# Fitting a minibinder to a ComFB helix

An exposed helix poses a chemical problem: a binder must cover its nonpolar side chains while accommodating the polar and charged ones beside them. Here the helix belongs to a late competence development ComFB family protein from Clostridium, and the binder has 94 residues.

Target sequence: MSREFLNYSEVIVKNLLDKLLLSYSDICKCEKCKADMMALSLNYVKPRYVVSEKGQLYTKAQTEINHGEMVVITSSVLRAIEVVSANPRHD

Starting binder: SDSDRDWARFQAPNLAFSNGEVSSIEWARLAVEAVLAASSRKPRRFLRRAAKNAFSVLKDQYRLTHSPEAAAEFERRANEVERELDRRVDAADQ

This is the structural model for those sequences.
């Protein structure tokens, strides 16, 4: 059974986080810190729940059309990186 | 905190842009002013990085969604705004 329900904003944020972290050389990038960055980022990102593969494609196309939403998402991810990297909570 | 207020001030034009209230070029100029309004050097440098990444994302999106001519025009104008940002941040940090 294919996945019927997911928040596509998590996919967008994960991809941006991975890309943006490549430009940082001196911060912790462990799985716990990445999870904290993901969680904090998503608090500022509009959820985009989808039910199907076609829904994912439709939502992705809408995000690509709405340039302003991508700017909001990008700045939210960068803020999360700043906050988490300043006070890591990893074990 | 001052850092939270600086970020909120920077995010406001981003939200206006996402809501269709300002054009991409109007947004770019408002973003510059928000960076320069930052309370001190550290948040200003962070916000400059945030703005430059947003410019980069937008240039890529224009290349994918607009004609080559329209994308080139946006890039030209965004690069002009970005150069102004760098000049003014460098001056403010001296």
């Amino acid at each position: 059974m294919s996945r019927e329900f997911l928040n596509y904003s998590e996919v967008i944020v994960k991809n941006l986080l991975d890309k943006l972290l490549l430009s940082y050389s001196d911060i912790c990038k462990c799985e716990k810190c990445k999870a904290d960055m993901m969680a904090l980022s998503l608090n500022y990102v509009k959820p985009r729940y989808v039910v199907s593969e076609k829904g994912q494609l439709y939502t992705k196309a809408q995000t690509e059309i709405n340039h302003g939403e991508m700017v909001v998402i990008t700045s939210s991810v960068l803020r999360a990186i700043e906050v988490v990297s300043a006070n890591p909570r990893h074990d | 905190s001052d850092s939270d207020r600086d970020w909120a001030r920077f995010q406001a034009p981003n939200l206006a842009f996402s809501n269709g209230e300002v054009s991409s070029i109007e947004w770019a100029r408002l973003a510059v002013e928000a960076v320069l309004a930052a309370s001190s050097r550290k948040p200003r440098r962070f916000l400059r990085r945030a703005a430059k990444n947003a410019f980069s994302v937008l240039k890529d999106q224009y290349r994918l969604t607009h004609s080559p001519e329209a994308a080139a025009e946006f890039e030209r104008r965004a690069n002009e705004v970005e150069r102004e940002l760098d000049r003014r941040v460098d001056a403010a940090d001296q």

All structures and binding effects come from computed models of the complex, not measurements. Each mutant is made from the working design, the best so far, and compared with it. Target residues are labelled as such; all others are the binder's.

## The contact faces of helices 1 and 3

Q: What does R49V+Q61Y do on helix 3?

A: Predicted binding is greatly reduced. R49 hydrogen-bonds to target Y24 and Q61 lies against target H67 and M70, but the mutant cannot be placed reliably, so neither mutation can be singled out.

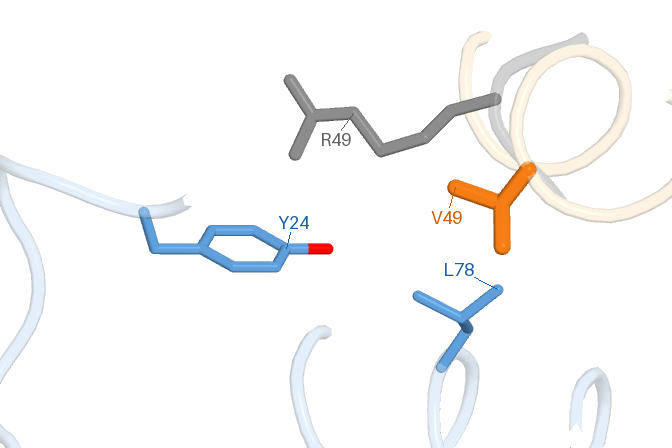
R49V on the earlier pose near target Y24 and L78, with the old side chain gray, the new orange and target residues blue. Here and below, any dashes link polar atoms that lie close in one sampled model; the text follows the consensus of the predictions, so the two can differ.

Q: How does W7E+F46K+Y62Q fare?

A: It is expected to hurt badly. Three aromatic rings that cover target H67, L78, R79 and E82 become polar side chains, and no dependable arrangement emerges. Lost packing is a plausible cause.

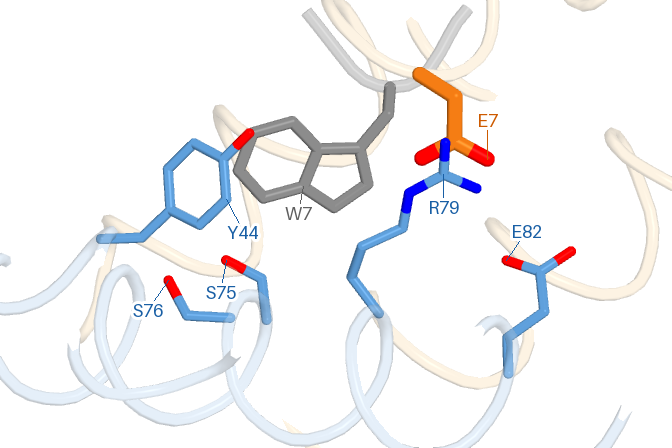
W7E on the earlier pose, near target S75, R79 and E82.

Q: What about D4N, on helix 1?

A: Predicted binding is essentially unchanged, and D4 stays. Its salt bridge to target R79 becomes a hydrogen bond, suggesting that a neutral polar partner suffices.

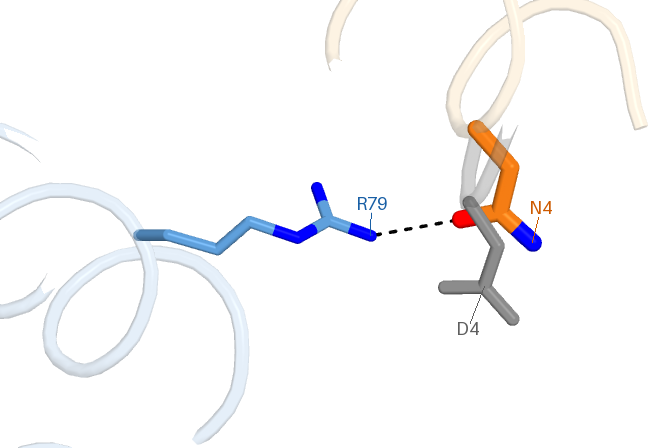
D4N beside target R79.

Q: What follows from W7L+L58T+D60Y?

A: The set is predicted to destabilize the complex severely. Beforehand, W7 meets target R79, L58 covers target H67 and V71, and D60 grazes target K19. The mutant has no trustworthy placement, perhaps because two packing side chains shrink.

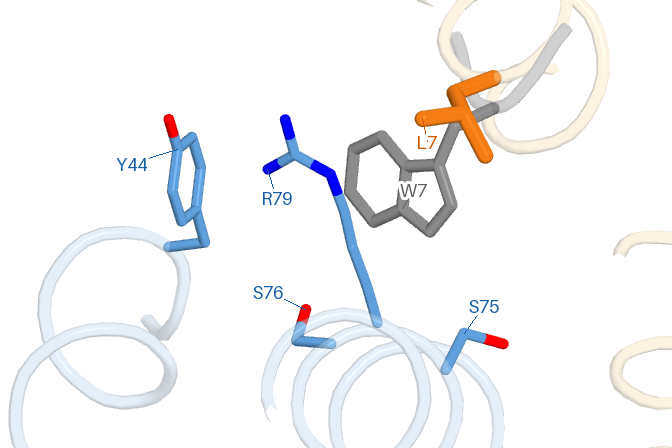
W7L near target Y44, S75 and R79.

Q: Does R49Q change anything?

A: It is expected to help, and joins the working design. Glutamine still rests against target Y24, without arginine's hydrogen bond, so that bond appears dispensable. Meanwhile, W7 gains packing with target L78 and E82 and a hydrogen bond to the latter, so the benefit may be indirect.

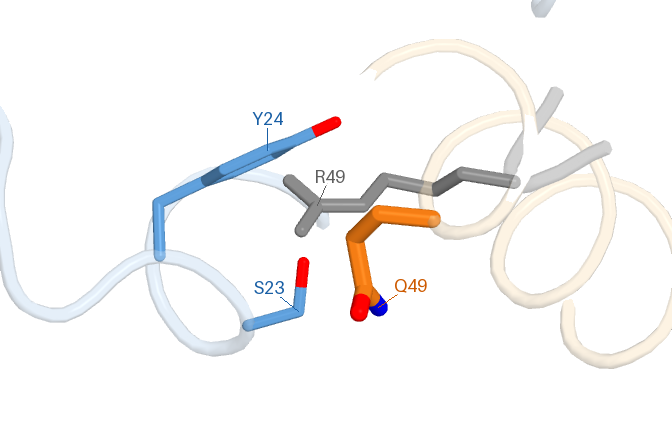
R49Q beside target S23 and Y24.

## Around target G68, V71 and V72

Q: What happens with L15F+W27L?

A: Predicted binding is reduced. F15 keeps leucine's contact with target V72, but L27, on helix 2, hardly reaches target V71, which tryptophan covers. L58 also leaves target H67. Thinner coverage may explain the loss, though neither mutation is tested alone.

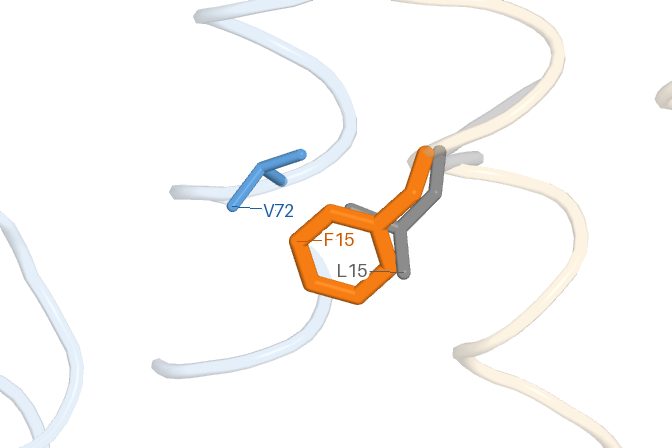
L15F beside target V72.

Q: How does helix 1 take Q11L+N14W+S18R?

A: Together they are predicted to stabilize the complex, and all are carried forward. Positions 11 and 14 give up hydrogen bonds to target S75, which L11 only brushes. In a shifted pose, W14 lies against target G68 and V71 and hydrogen-bonds to that glycine's backbone, while R18 keeps serine's contact with target G68. Glycine leaves room for large neighbors, which may matter, but credit belongs to the set.

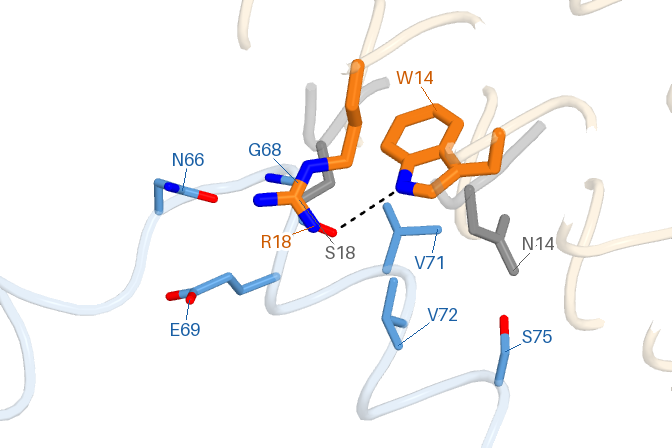
N14W and S18R near target G68, E69, V71 and S75.

Q: What is the effect of R18A?

A: It is expected to hurt. A18 touches target V71 instead of target G68, the binder moves, and W14 loses its backbone hydrogen bond. The long arginine may help hold helix 1 in place.

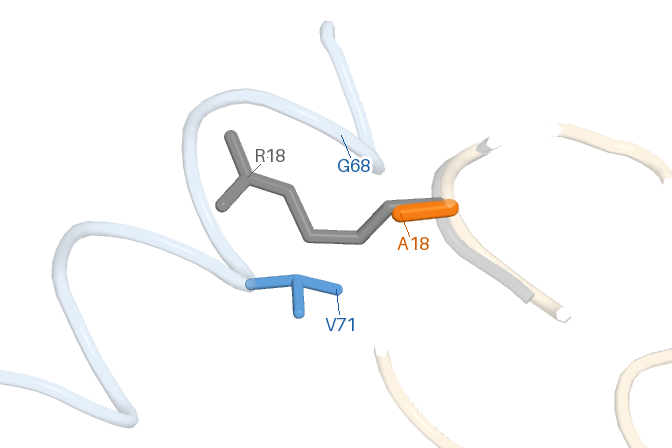
R18A near target G68 and V71, with the old binder laid onto the new pose.

## The beginning of helix 3

Q: Where does K42G+R45E+F46L lead?

A: Predicted binding falls sharply, with no credible docking. In the working design, K42 hydrogen-bonds to the backbone of target S85, R45 forms a salt bridge with target D26, and F46 contacts target Y24, I81 and E82. Charge repulsion, glycine's flexibility and the missing ring could each contribute.

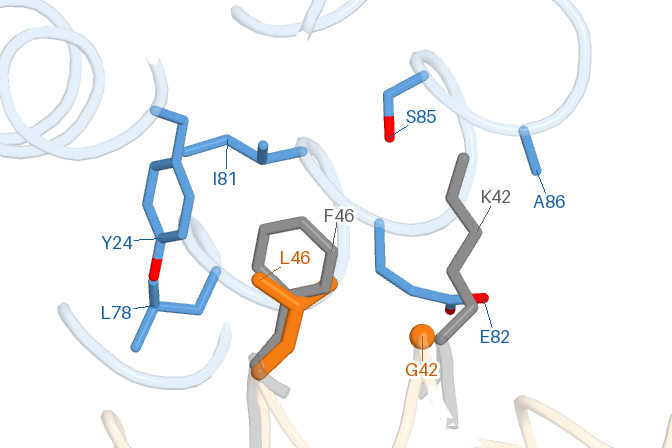
F46L and K42G on the earlier pose, near target Y24, E82 and S85.

Q: And K42Y alone?

A: This is predicted to destabilize the complex greatly. Lysine reaches target S85 and A86, where a rigid ring may fit poorly, but without a reliable mutant pose the cause remains uncertain.

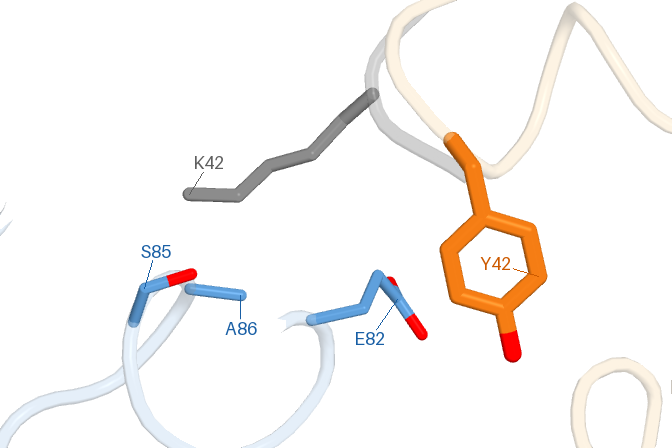
K42Y on the earlier pose, near target E82, S85 and A86.

## Along target H67 to L78

Q: What comes of W14N+A54L?

A: Predicted binding is improved, making this the working design. A54 touches only target V71, whereas leucine extends to target T74 and L78, plausibly filling spare nonpolar space. The restored N14 trades the bond to target G68 for one to target S75, and the pose shifts, settling F17 against target H67, G68 and V71. Either mutation, or both, could be responsible.

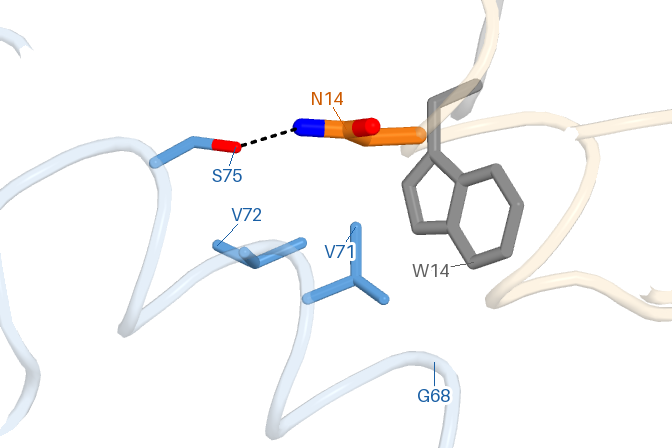
W14N near target G68, V71 and S75.

Q: What does L58F do, one turn along helix 3?

A: It is expected to hurt considerably. Both side chains contact target H67 and V71, yet R18 loses a salt bridge to target E69 and binder L64 leaves target E64. The bulkier ring may disturb the surrounding fit.

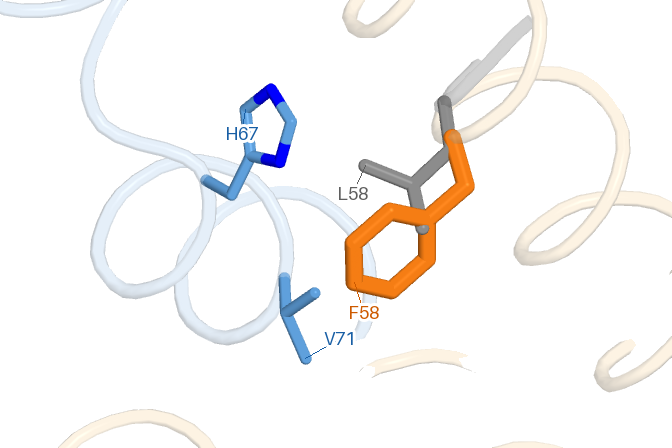
L58F beside target H67 and V71.

Q: How does L54P+S56N+L58A compare?

A: Predicted binding is far lower. Both leucines contact target V71, but neither replacement holds a steady contact, and position 56 has none before or after. The binder shifts, and N14 loses its bond to target S75. Lost packing and proline's tendency to disrupt helices are likely factors.

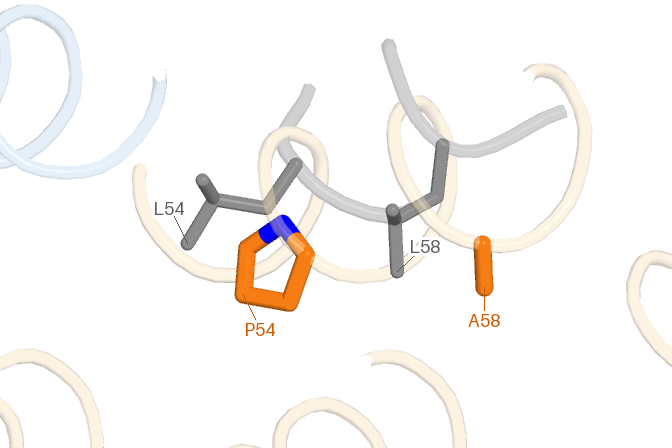
L54P and L58A, with the old binder laid onto the new pose.

Q: What about L54F+L58F?

A: The pair is predicted to destabilize the complex strongly. Both rings keep the leucines' partners and F54 adds target S75, while A50 loses target L78. Because L58F alone is already very costly, this says little about F54.

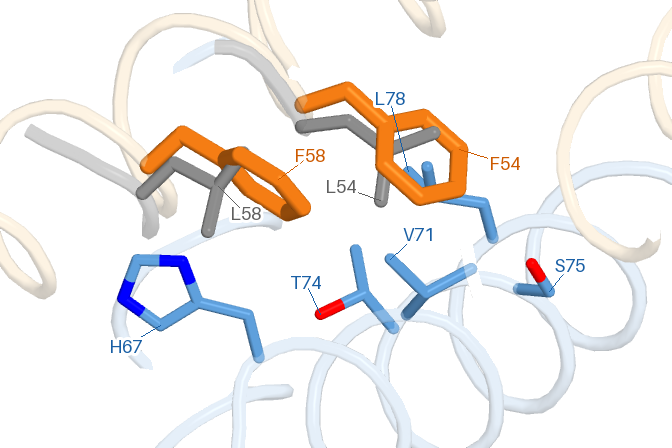
L54F and L58F near target H67, V71, T74 and L78.

## Position 7 and the flanks

Q: What results from W7Y+W27Y+V57F?

A: Predicted binding is much reduced. W7 spans target L78, R79 and E82, whereas Y7 meets target Y44 and R79. Y27 adds target G68, and F57 reaches beyond target M70 to target Q62 and I65. However, the pose shifts, and N14 and F17 leave target V71. The new contacts apparently cannot replace the old.

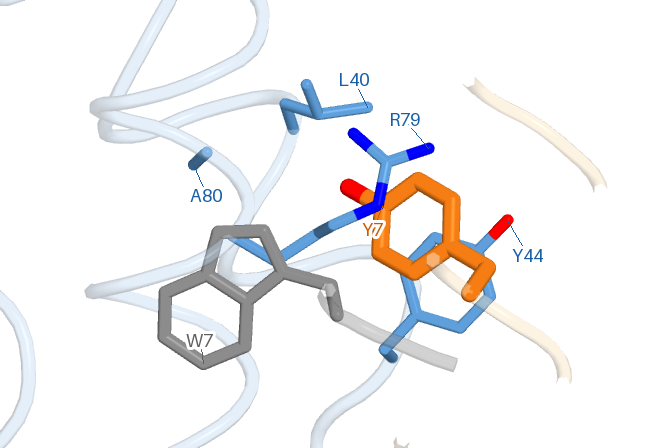
W7Y near target Y44 and R79, with the old binder laid onto the new pose.

Q: How does W7E+F46R+N53I turn out?

A: It is expected to hurt greatly. E7 hydrogen-bonds to target Y44, abandoning tryptophan's partners. I53 retains packing with target L20 and L78 but cannot make asparagine's hydrogen bonds to target S23 and Y24. R46 gains salt bridges to target D26 and E82, which seem not to compensate as the binder moves and D4 and N14 lose their polar contacts.

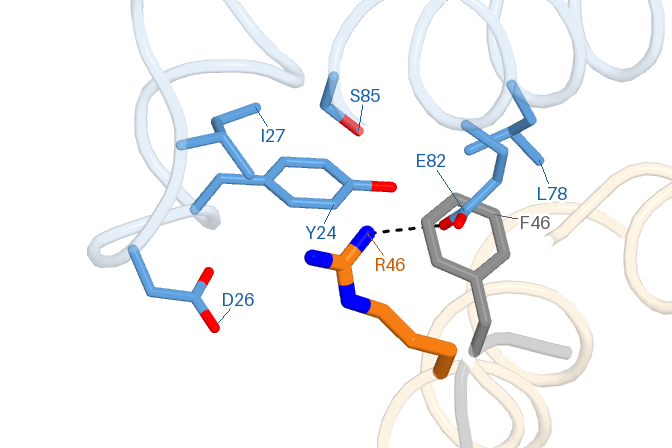
F46R near target Y24, D26 and E82.

## The whole interface

The best design is the W14N+A54L mutant, which differs from the start by Q11L+S18R+R49Q+A54L. Its predicted binding is greatly improved over the start, and its interface is modelled with confidence.

Final binder: SDSDRDWARFLAPNLAFRNGEVSSIEWARLAVEAVLAASSRKPRRFLRQAAKNLFSVLKDQYRLTHSPEAAAEFERRANEVERELDRRVDAADQ

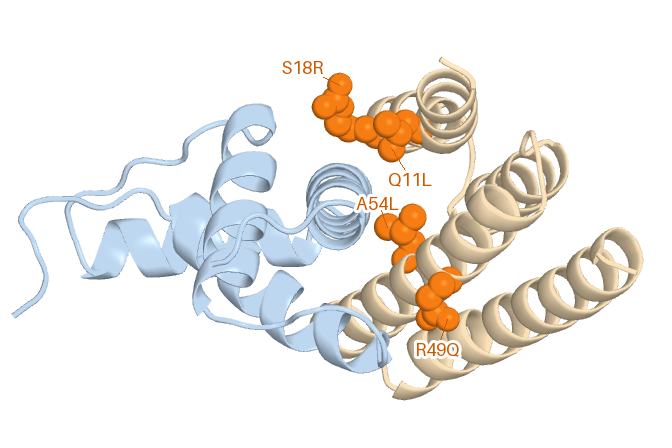
The final complex, with the target pale blue, the binder pale orange and side chains that differ from the start as orange spheres.

The predictions favor a fitted nonpolar cover over target H67, V71 and L78: aromatic F17 and W27, with leucines at 54 and 58. Beside target E82, they favor keeping W7 and F46. Of these positions, only 58 is tested alone, and F17 is never varied.

Around that cover, the favored design uses polar side chains: N14 for target S75, a long R18 by target G68 and E69, and neutral Q49 and N53 by target Y24. Either aspartate or asparagine at position 4 suits target R79.

The predictions argue against phenylalanine at 58, alanine at 18 and tyrosine at 42, and against combinations that remove the large packing side chains or put proline into helix 3.